# Substitutions in a minibinder against a deazaflavin-dependent nitroreductase family protein

The target is a deazaflavin-dependent nitroreductase family protein from Mycobacteriaceae.

Target sequence: MAYLKPGWFTRAVFNKIAIATGVSNTEKLTVTRRRSKQRQEVPVITVDVAGAKYLVSTRGESEWVKNVRADPNVTIGPTAYVAREIPEQDRQPILAAYRHKAGRAVDGYFKQLPREADHPVFVVTPKG

Starting minibinder: SKMEFMRAAIAAVIRVLEIALKEPGYPKKEVRYFKELGEKMLREGFTEKEFRKFRKDWSALFVD

Here is the predicted structure of the unmutated complex.
């Protein structure tokens, strides 16, 4: 399973600038690290399809994907959810909606990882 | 002023995109596109609507 690792320094600078410039499409995903049990926070763009909310991995099988597989309890912004992974054969309409919402910024990632297998997808259902 | 803040924000984004061009893990064509767009906006002027679209669109380069 492929993974496009982000540059550490650029991510840190991005977070500071995103805060200073205001709101974007991104939301804060919080998951539980599978080994340490500490929180992991990452920026994501969620997508709504047919009344359901989805998480999409742009960069492949990242640490947050592995962590969600181990513990499906996640938080998106202020709201707690339970995640369920969508099988590869059912991903196409969700990935299409994701790319439409995220825009041309993600085109290069999908060019580098063109297989649907390389973009894990989770449906999320509110807890409670 | 509000325009001064928006110009400073675009300049800061251009700096981050210059760094992203030099690091692995970012799609260089798209990074360059947004960098050049920000530079054009600073050079030629822009509306608040154009700024909000730029702010929204560039940030997707850094999602996980």
């Amino acid at each position: 399973m492929a993974y496009l690792k982000p540059g550490w320094f650029t991510r840190a600078v991005f977070n500071k600038i995103a805060i200073a410039t205001g709101v974007s499409n991104t939301e804060k995903l919080t998951v539980t690290r599978r080994r340490s049990k500490q929180r992991q926070e990452v920026p994501v763009i969620t997508v709504d399809v047919a009344g359901a909310k989805y998480l999409v991995s742009t960069r492949g099988e990242s640490e947050w994907v592995k962590n969600v597989r181990a513990d499906p309890n996640v938080t998106i912004g202020p709201t707690a959810y339970v995640a369920r992974e969508i099988p590869e054969q059912d991903r196409q309409p969700i990935l299409a909606a994701y790319r439409h919402k995220a825009g041309r910024a993600v085109d290069g990632y999908f060019k580098q990882l063109p297989r649907e297998a390389d973009h894990p997808v989770f449906v999320v259902t509110p807890k409670g | 002023s509000k325009m001064e803040f928006m110009r400073a924000a675009i300049a800061a984004v251009i700096r981050v995109l210059e760094i992203a061009l030099k690091e692995p893990g970012y799609p260089k064509k798209e990074v360059r596109y947004f960098k050049e767009l920000g530079e054009k906006m600073l050079r030629e002027g822009f509306t608040e609507k154009e700024f909000r679209k730029f702010r929204k669109d560039w940030s997707a380069l850094f999602v996980d």

All structures and effects on binding are computed predictions, not measurements.

## 1. R55L+L61Y

Predicted affinity for R55L+L61Y declines from that of the starting design, which remains the template. In binder helix 3, Leu55 keeps nonpolar contact but loses the arginine's hydrogen bonds to the backbone of target Thr21 and Val23. Tyr61 adds a backbone hydrogen bond to target Arg59. The two effects cannot be separated.

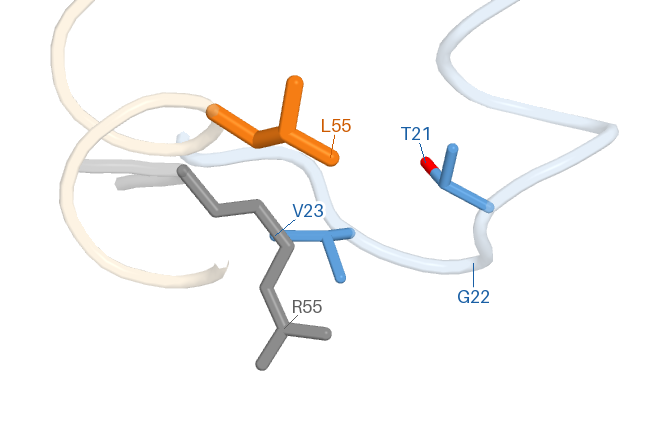
R55L beside target Thr21, Gly22 and Val23, with the old side chain gray, the new one orange and target residues blue. Dashes in these pictures mark polar contacts in a single prediction; the discussion ignores those that don't recur across predictions.

## 2. W58A

For modelled binding, W58A is beneficial, and the variant becomes the template. Trp58 in helix 3 lies against target Phe14 and Ile17, whereas alanine only grazes Phe14. Binder Val13 now reaches target Phe14, and binder Val16 and Ile19 reach target Thr10, suggesting that removing the bulky ring lets helix 1 settle better.

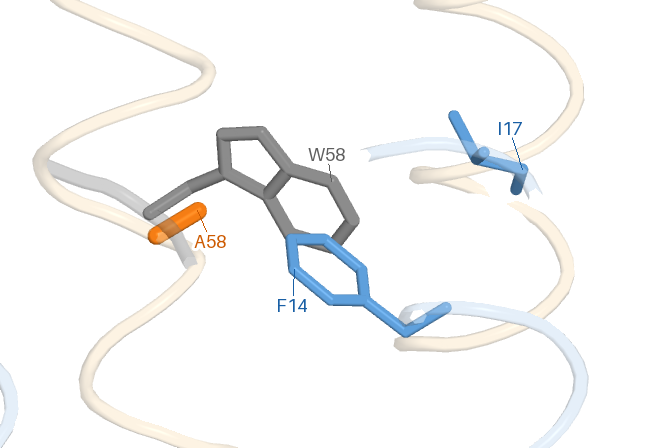
W58A beside target Phe14 and Ile17.

## 3. E30D

Relative to the template, E30D lowers predicted affinity. The shorter helix 2 side chain keeps the hydrogen bond to the backbone of target Gly108 and trades contact with target Ala105 for a salt bridge to Arg104. The charge pair apparently does not compensate for the lost reach.

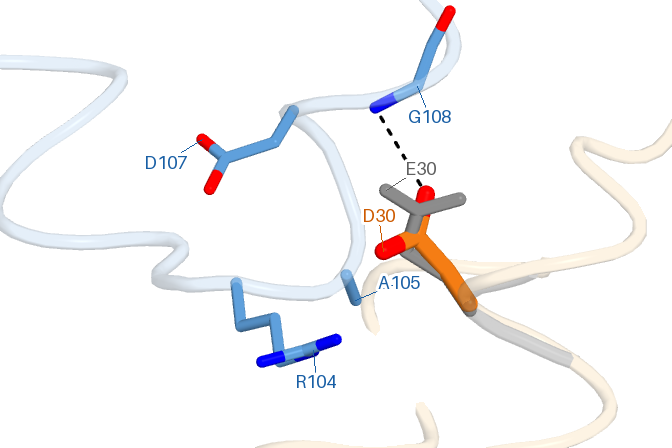
E30D with target Arg104, Ala105, Asp107 and Gly108.

## 4. A20I+F62Y

Computed binding worsens with A20I+F62Y. Position 20 in helix 1 only brushes target Thr10 with either side chain. In helix 3, Phe62 contacts target Thr10, Arg11 and Phe14, but tyrosine retains only Phe14. Its hydroxyl may fit poorly, although A20I could also contribute.

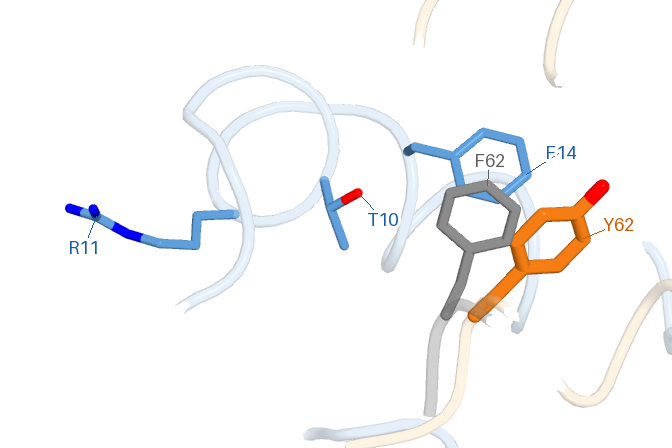
F62Y with target Thr10, Arg11 and Phe14.

## 5. R55M+L61F

Predicted affinity for R55M+L61F improves on the template, and both substitutions are carried forward. Met55 gives up the arginine's hydrogen bonds and rests on target Phe14 and Val23, a hydrophobic surface that plausibly suits a flexible nonpolar chain. Phe61 preserves the leucine's contact with target Ala105 and its backbone hydrogen bonds to target Arg59 and Tyr109. Neither substitution can be credited alone.

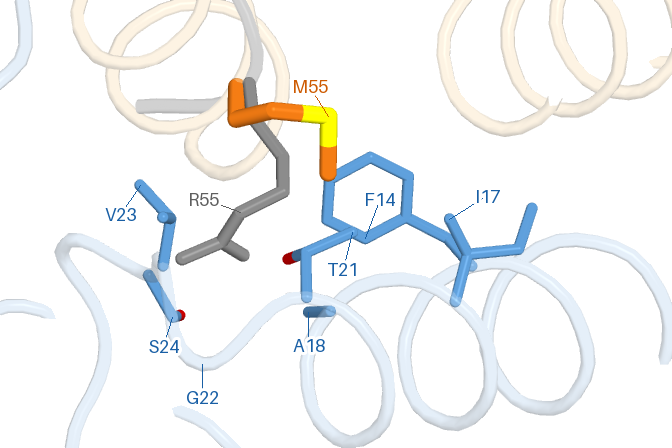
R55M among target Phe14, Ile17, Ala18, Thr21 and Val23.

## 6. V63A

For modelled binding, V63A is roughly neutral, so the template stands. In the binder's C-terminal tail, alanine loses target Pro43 but still touches Val44 and Ile45 and keeps its backbone hydrogen bond to target Arg59. Valine's extra bulk appears dispensable.

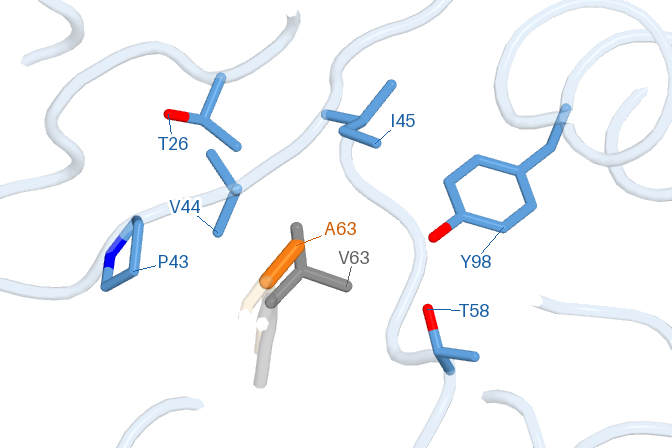
V63A beside target Pro43, Val44 and Ile45.

## 7. Y26D+A60S

Y26D+A60S keeps predicted affinity near the template's level and is not adopted. In the loop after helix 1, Asp26 replaces the tyrosine's hydrogen bonds to target Gly7 and Thr10 with a salt bridge to target Arg59 and a hydrogen bond to Tyr109. Ser60 in helix 3 adds a hydrogen bond to the backbone of target Ala102. Gains and losses may cancel.

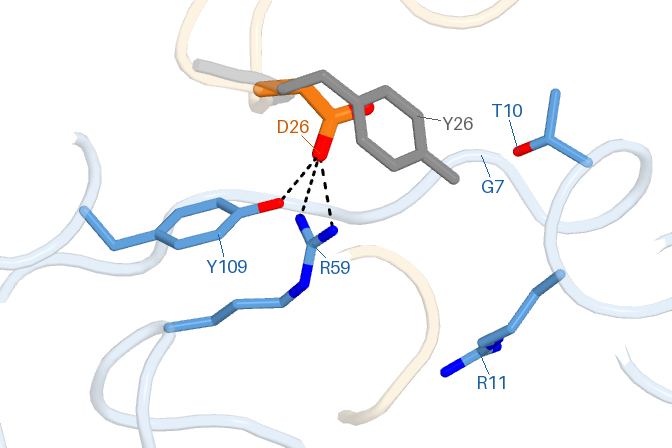
Y26D with target Gly7, Thr10, Arg59 and Tyr109.

## 8. V13Y+F34V

Computed binding worsens sharply with V13Y+F34V. Tyr13 in helix 1 touches target Phe14 and Ile17, as valine does. In helix 2, Phe34 lies against target Arg104 and Ala105, while its smaller replacement makes no lasting contact. The missing ring is a plausible cause, though the bulkier Tyr13 may add to the cost.

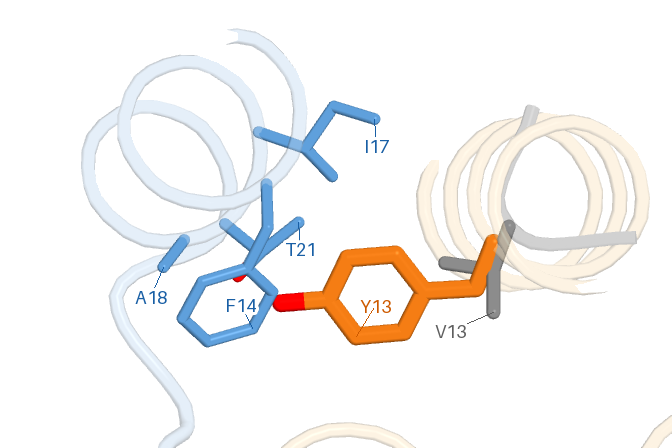
V13Y beside target Phe14, Ile17, Ala18 and Thr21.

## 9. Y33R+F34V

Predicted affinity for Y33R+F34V falls below the template's. Binder Val34 again loses target Arg104 and Ala105. Its neighbor Arg33 still touches target Arg104, but puts a like charge where an aromatic ring was. Both lost packing and repulsion may contribute.

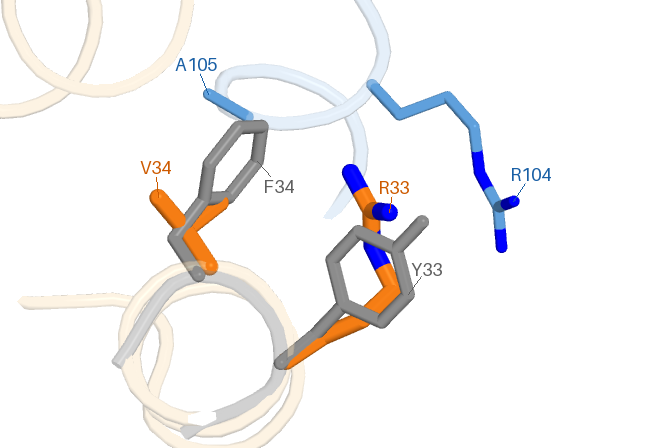
Y33R+F34V facing target Arg104 and Ala105.

## 10. E30K+D64V

For modelled binding, E30K+D64V is strongly detrimental. Binder Lys30 loses the hydrogen bond to target Gly108 and brings positive charge near Arg104. At the binder's C-terminus, Val64 stays in contact but forfeits a salt bridge to target Arg11 and hydrogen bonds to target Tyr3 and Pro43. Either loss of polar pairing could be responsible.

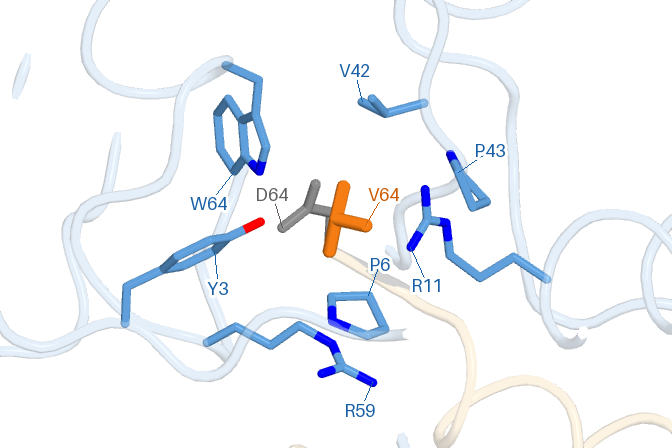
D64V among target Tyr3, Arg11, Val42, Pro43 and Trp64.

## 11. V63A+D64N

Relative to the template, V63A+D64N raises predicted affinity, and both substitutions are kept. Binder Ala63 makes only glancing contacts. Asn64 gives up target Tyr3 and Arg11, but hydrogen-bonds to the backbone of target Ile45 and Val56 and nestles against Val44 and Tyr98. Because V63A alone is about neutral, the gain probably depends on the amide, which can donate hydrogen bonds as a carboxylate cannot. The smaller neighbor may help make room.

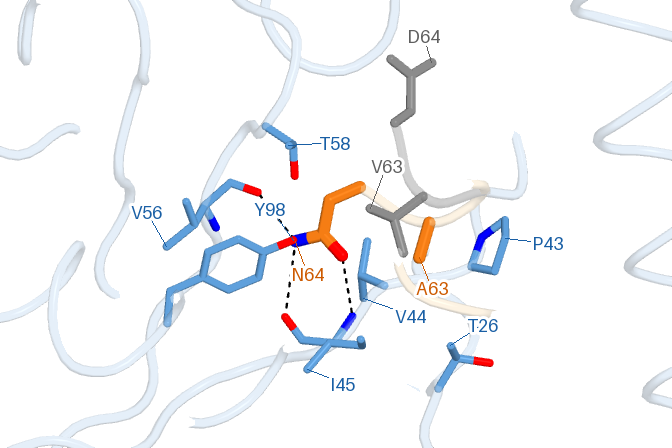
V63A+D64N with target Pro43, Val44, Ile45, Val56 and Tyr98.

## 12. F62L

Computed binding worsens greatly with F62L. Leucine retains target Phe14 but loses Thr10 and Arg11, and binder helix 1 sheds contacts with target Val13 and Ile17. The phenyl ring seems both to fill this site and to support the adjacent helix.

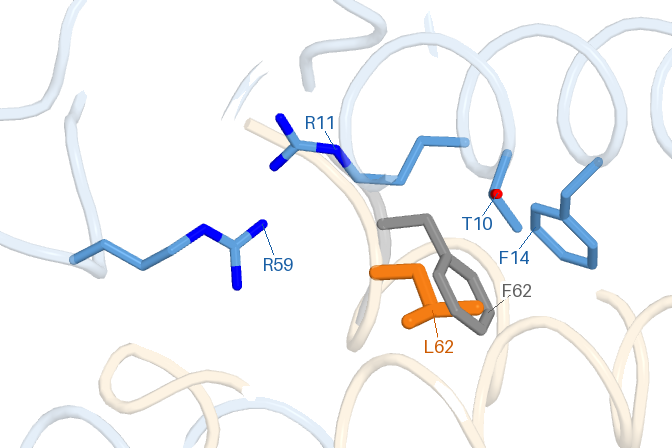
F62L with target Thr10, Arg11, Phe14 and Arg59.

## 13. A12L+F62L

Predicted affinity for A12L+F62L declines from the template's. Binder Leu62 again lies against target Phe14 alone, though its backbone hydrogen-bonds to target Arg11. In helix 1, Leu12 exchanges target Ile17 for Thr10, Val13 and Phe14. The decline is smaller than with F62L alone, so Leu12 may partly replace the lost packing.

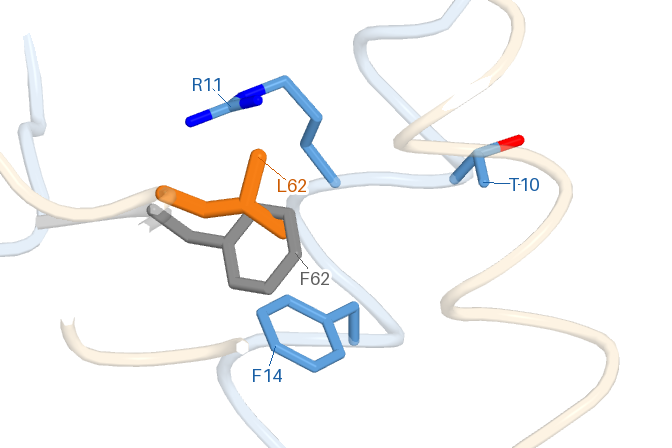
F62L beside target Thr10, Arg11 and Phe14.

## 14. P27S+Y33W

For modelled binding, P27S+Y33W is highly detrimental. In the binder loop, Pro27 spans target Gly108 and Tyr109, whereas serine touches only Gly108. Binder Trp33 stays on target Arg104, but binder Glu30 loses its hydrogen bond and Phe34 its packing. A looser loop or a larger ring could each unsettle helix 2.

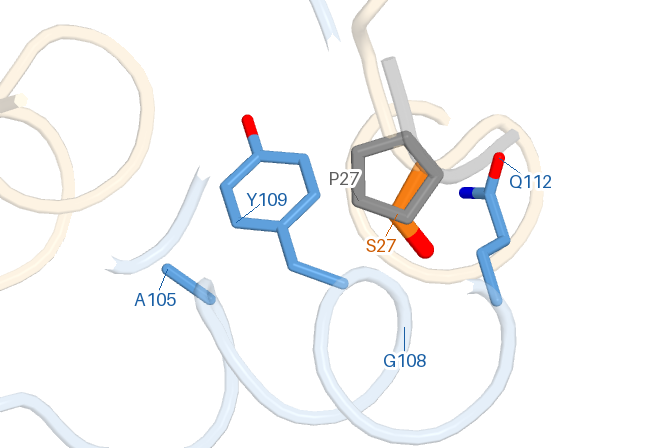
P27S with target Ala105, Gly108, Tyr109 and Gln112.

## 15. V16E

Against the template, V16E lowers predicted affinity steeply. This helix 1 position keeps target Thr10 but loses target Val13, and binder Met55 loses target Ile17 and Ala18. A carboxylate is probably costly to bury against this largely nonpolar helix.

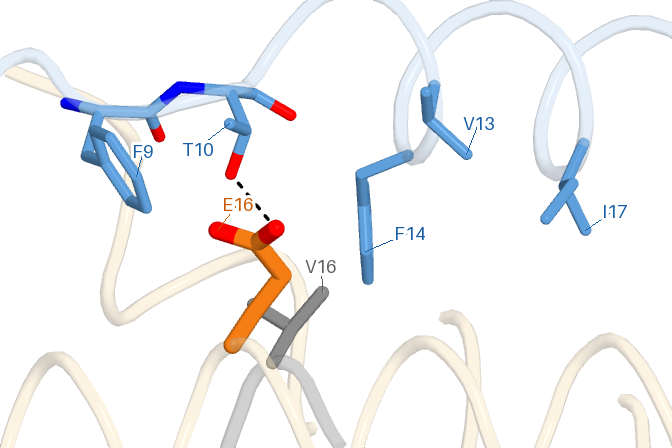
V16E among target Phe9, Thr10, Val13, Phe14 and Ile17.

## 16. E30W

Computed binding worsens with E30W. Tryptophan touches target Ala105 but gives up the glutamate's contact with Arg104 and hydrogen bond to Gly108. Binder Tyr33 and Phe34 also lose their packing, which suggests that the large ring displaces helix 2.

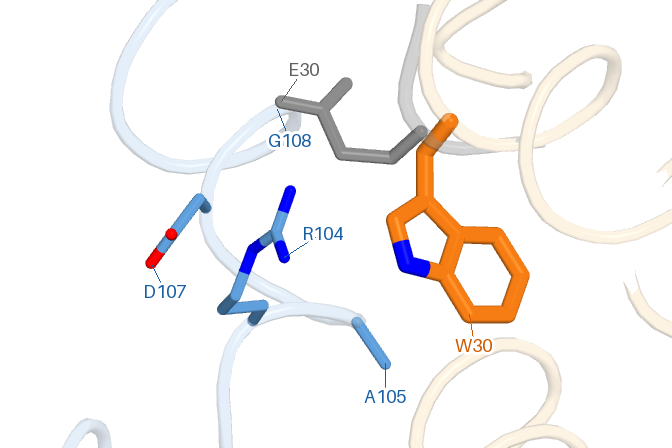
E30W with target Arg104, Ala105, Asp107 and Gly108.

## 17. P27A+A60L

Predicted affinity for P27A+A60L falls far below the template's. Binder Ala27 retains target Gly108 and Tyr109, while Leu60 extends from target Ala102 to Ile45 and Ala105. These contacts alone do not explain the drop. Binder Phe34 loses target Ala105, so crowding by leucine is possible, as is a loss of loop rigidity.

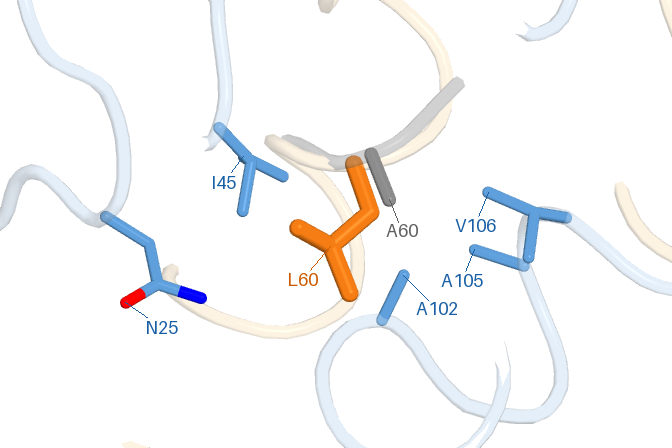
A60L among target Ile45, Ala102, Ala105 and Val106.

## Final design and interface preferences

The best design is variant 11, which carries R55M+W58A+L61F+V63A+D64N. Its interface is modelled with confidence, and its predicted binding is far better than that of the starting design.

Final sequence: SKMEFMRAAIAAVIRVLEIALKEPGYPKKEVRYFKELGEKMLREGFTEKEFRKFMKDASAFFAN

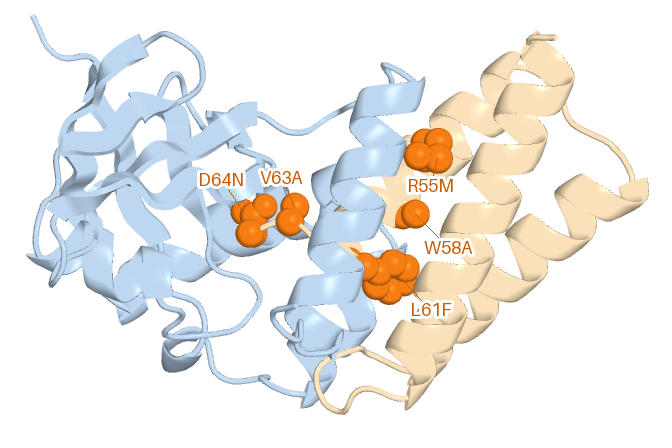
The final complex, with the target pale blue, the binder pale orange and side chains that differ from the start as orange spheres.

Along the target surface from Thr10 to Val23, the predictions favor well-fitted nonpolar binder side chains: valine at 16, phenylalanine at 62 and a small alanine at 58. Methionine at 55 is favored in combination with phenylalanine at 61, whereas the leucine and tyrosine pair is not. Negative charge at 16 and leucine at 62 are best avoided.

Around target Arg104 to Tyr109, the predictions favor binder Glu30 for its reach and hydrogen bonding. They also support keeping binder Pro27, Tyr33, Phe34 and a small residue at 60, and avoiding positive charge near target Arg104, although this evidence comes from paired substitutions. At the binder's tail, position 63 can be small, and the preferred residue at 64 is asparagine, whose amide pairs with the backbone of the target's strands.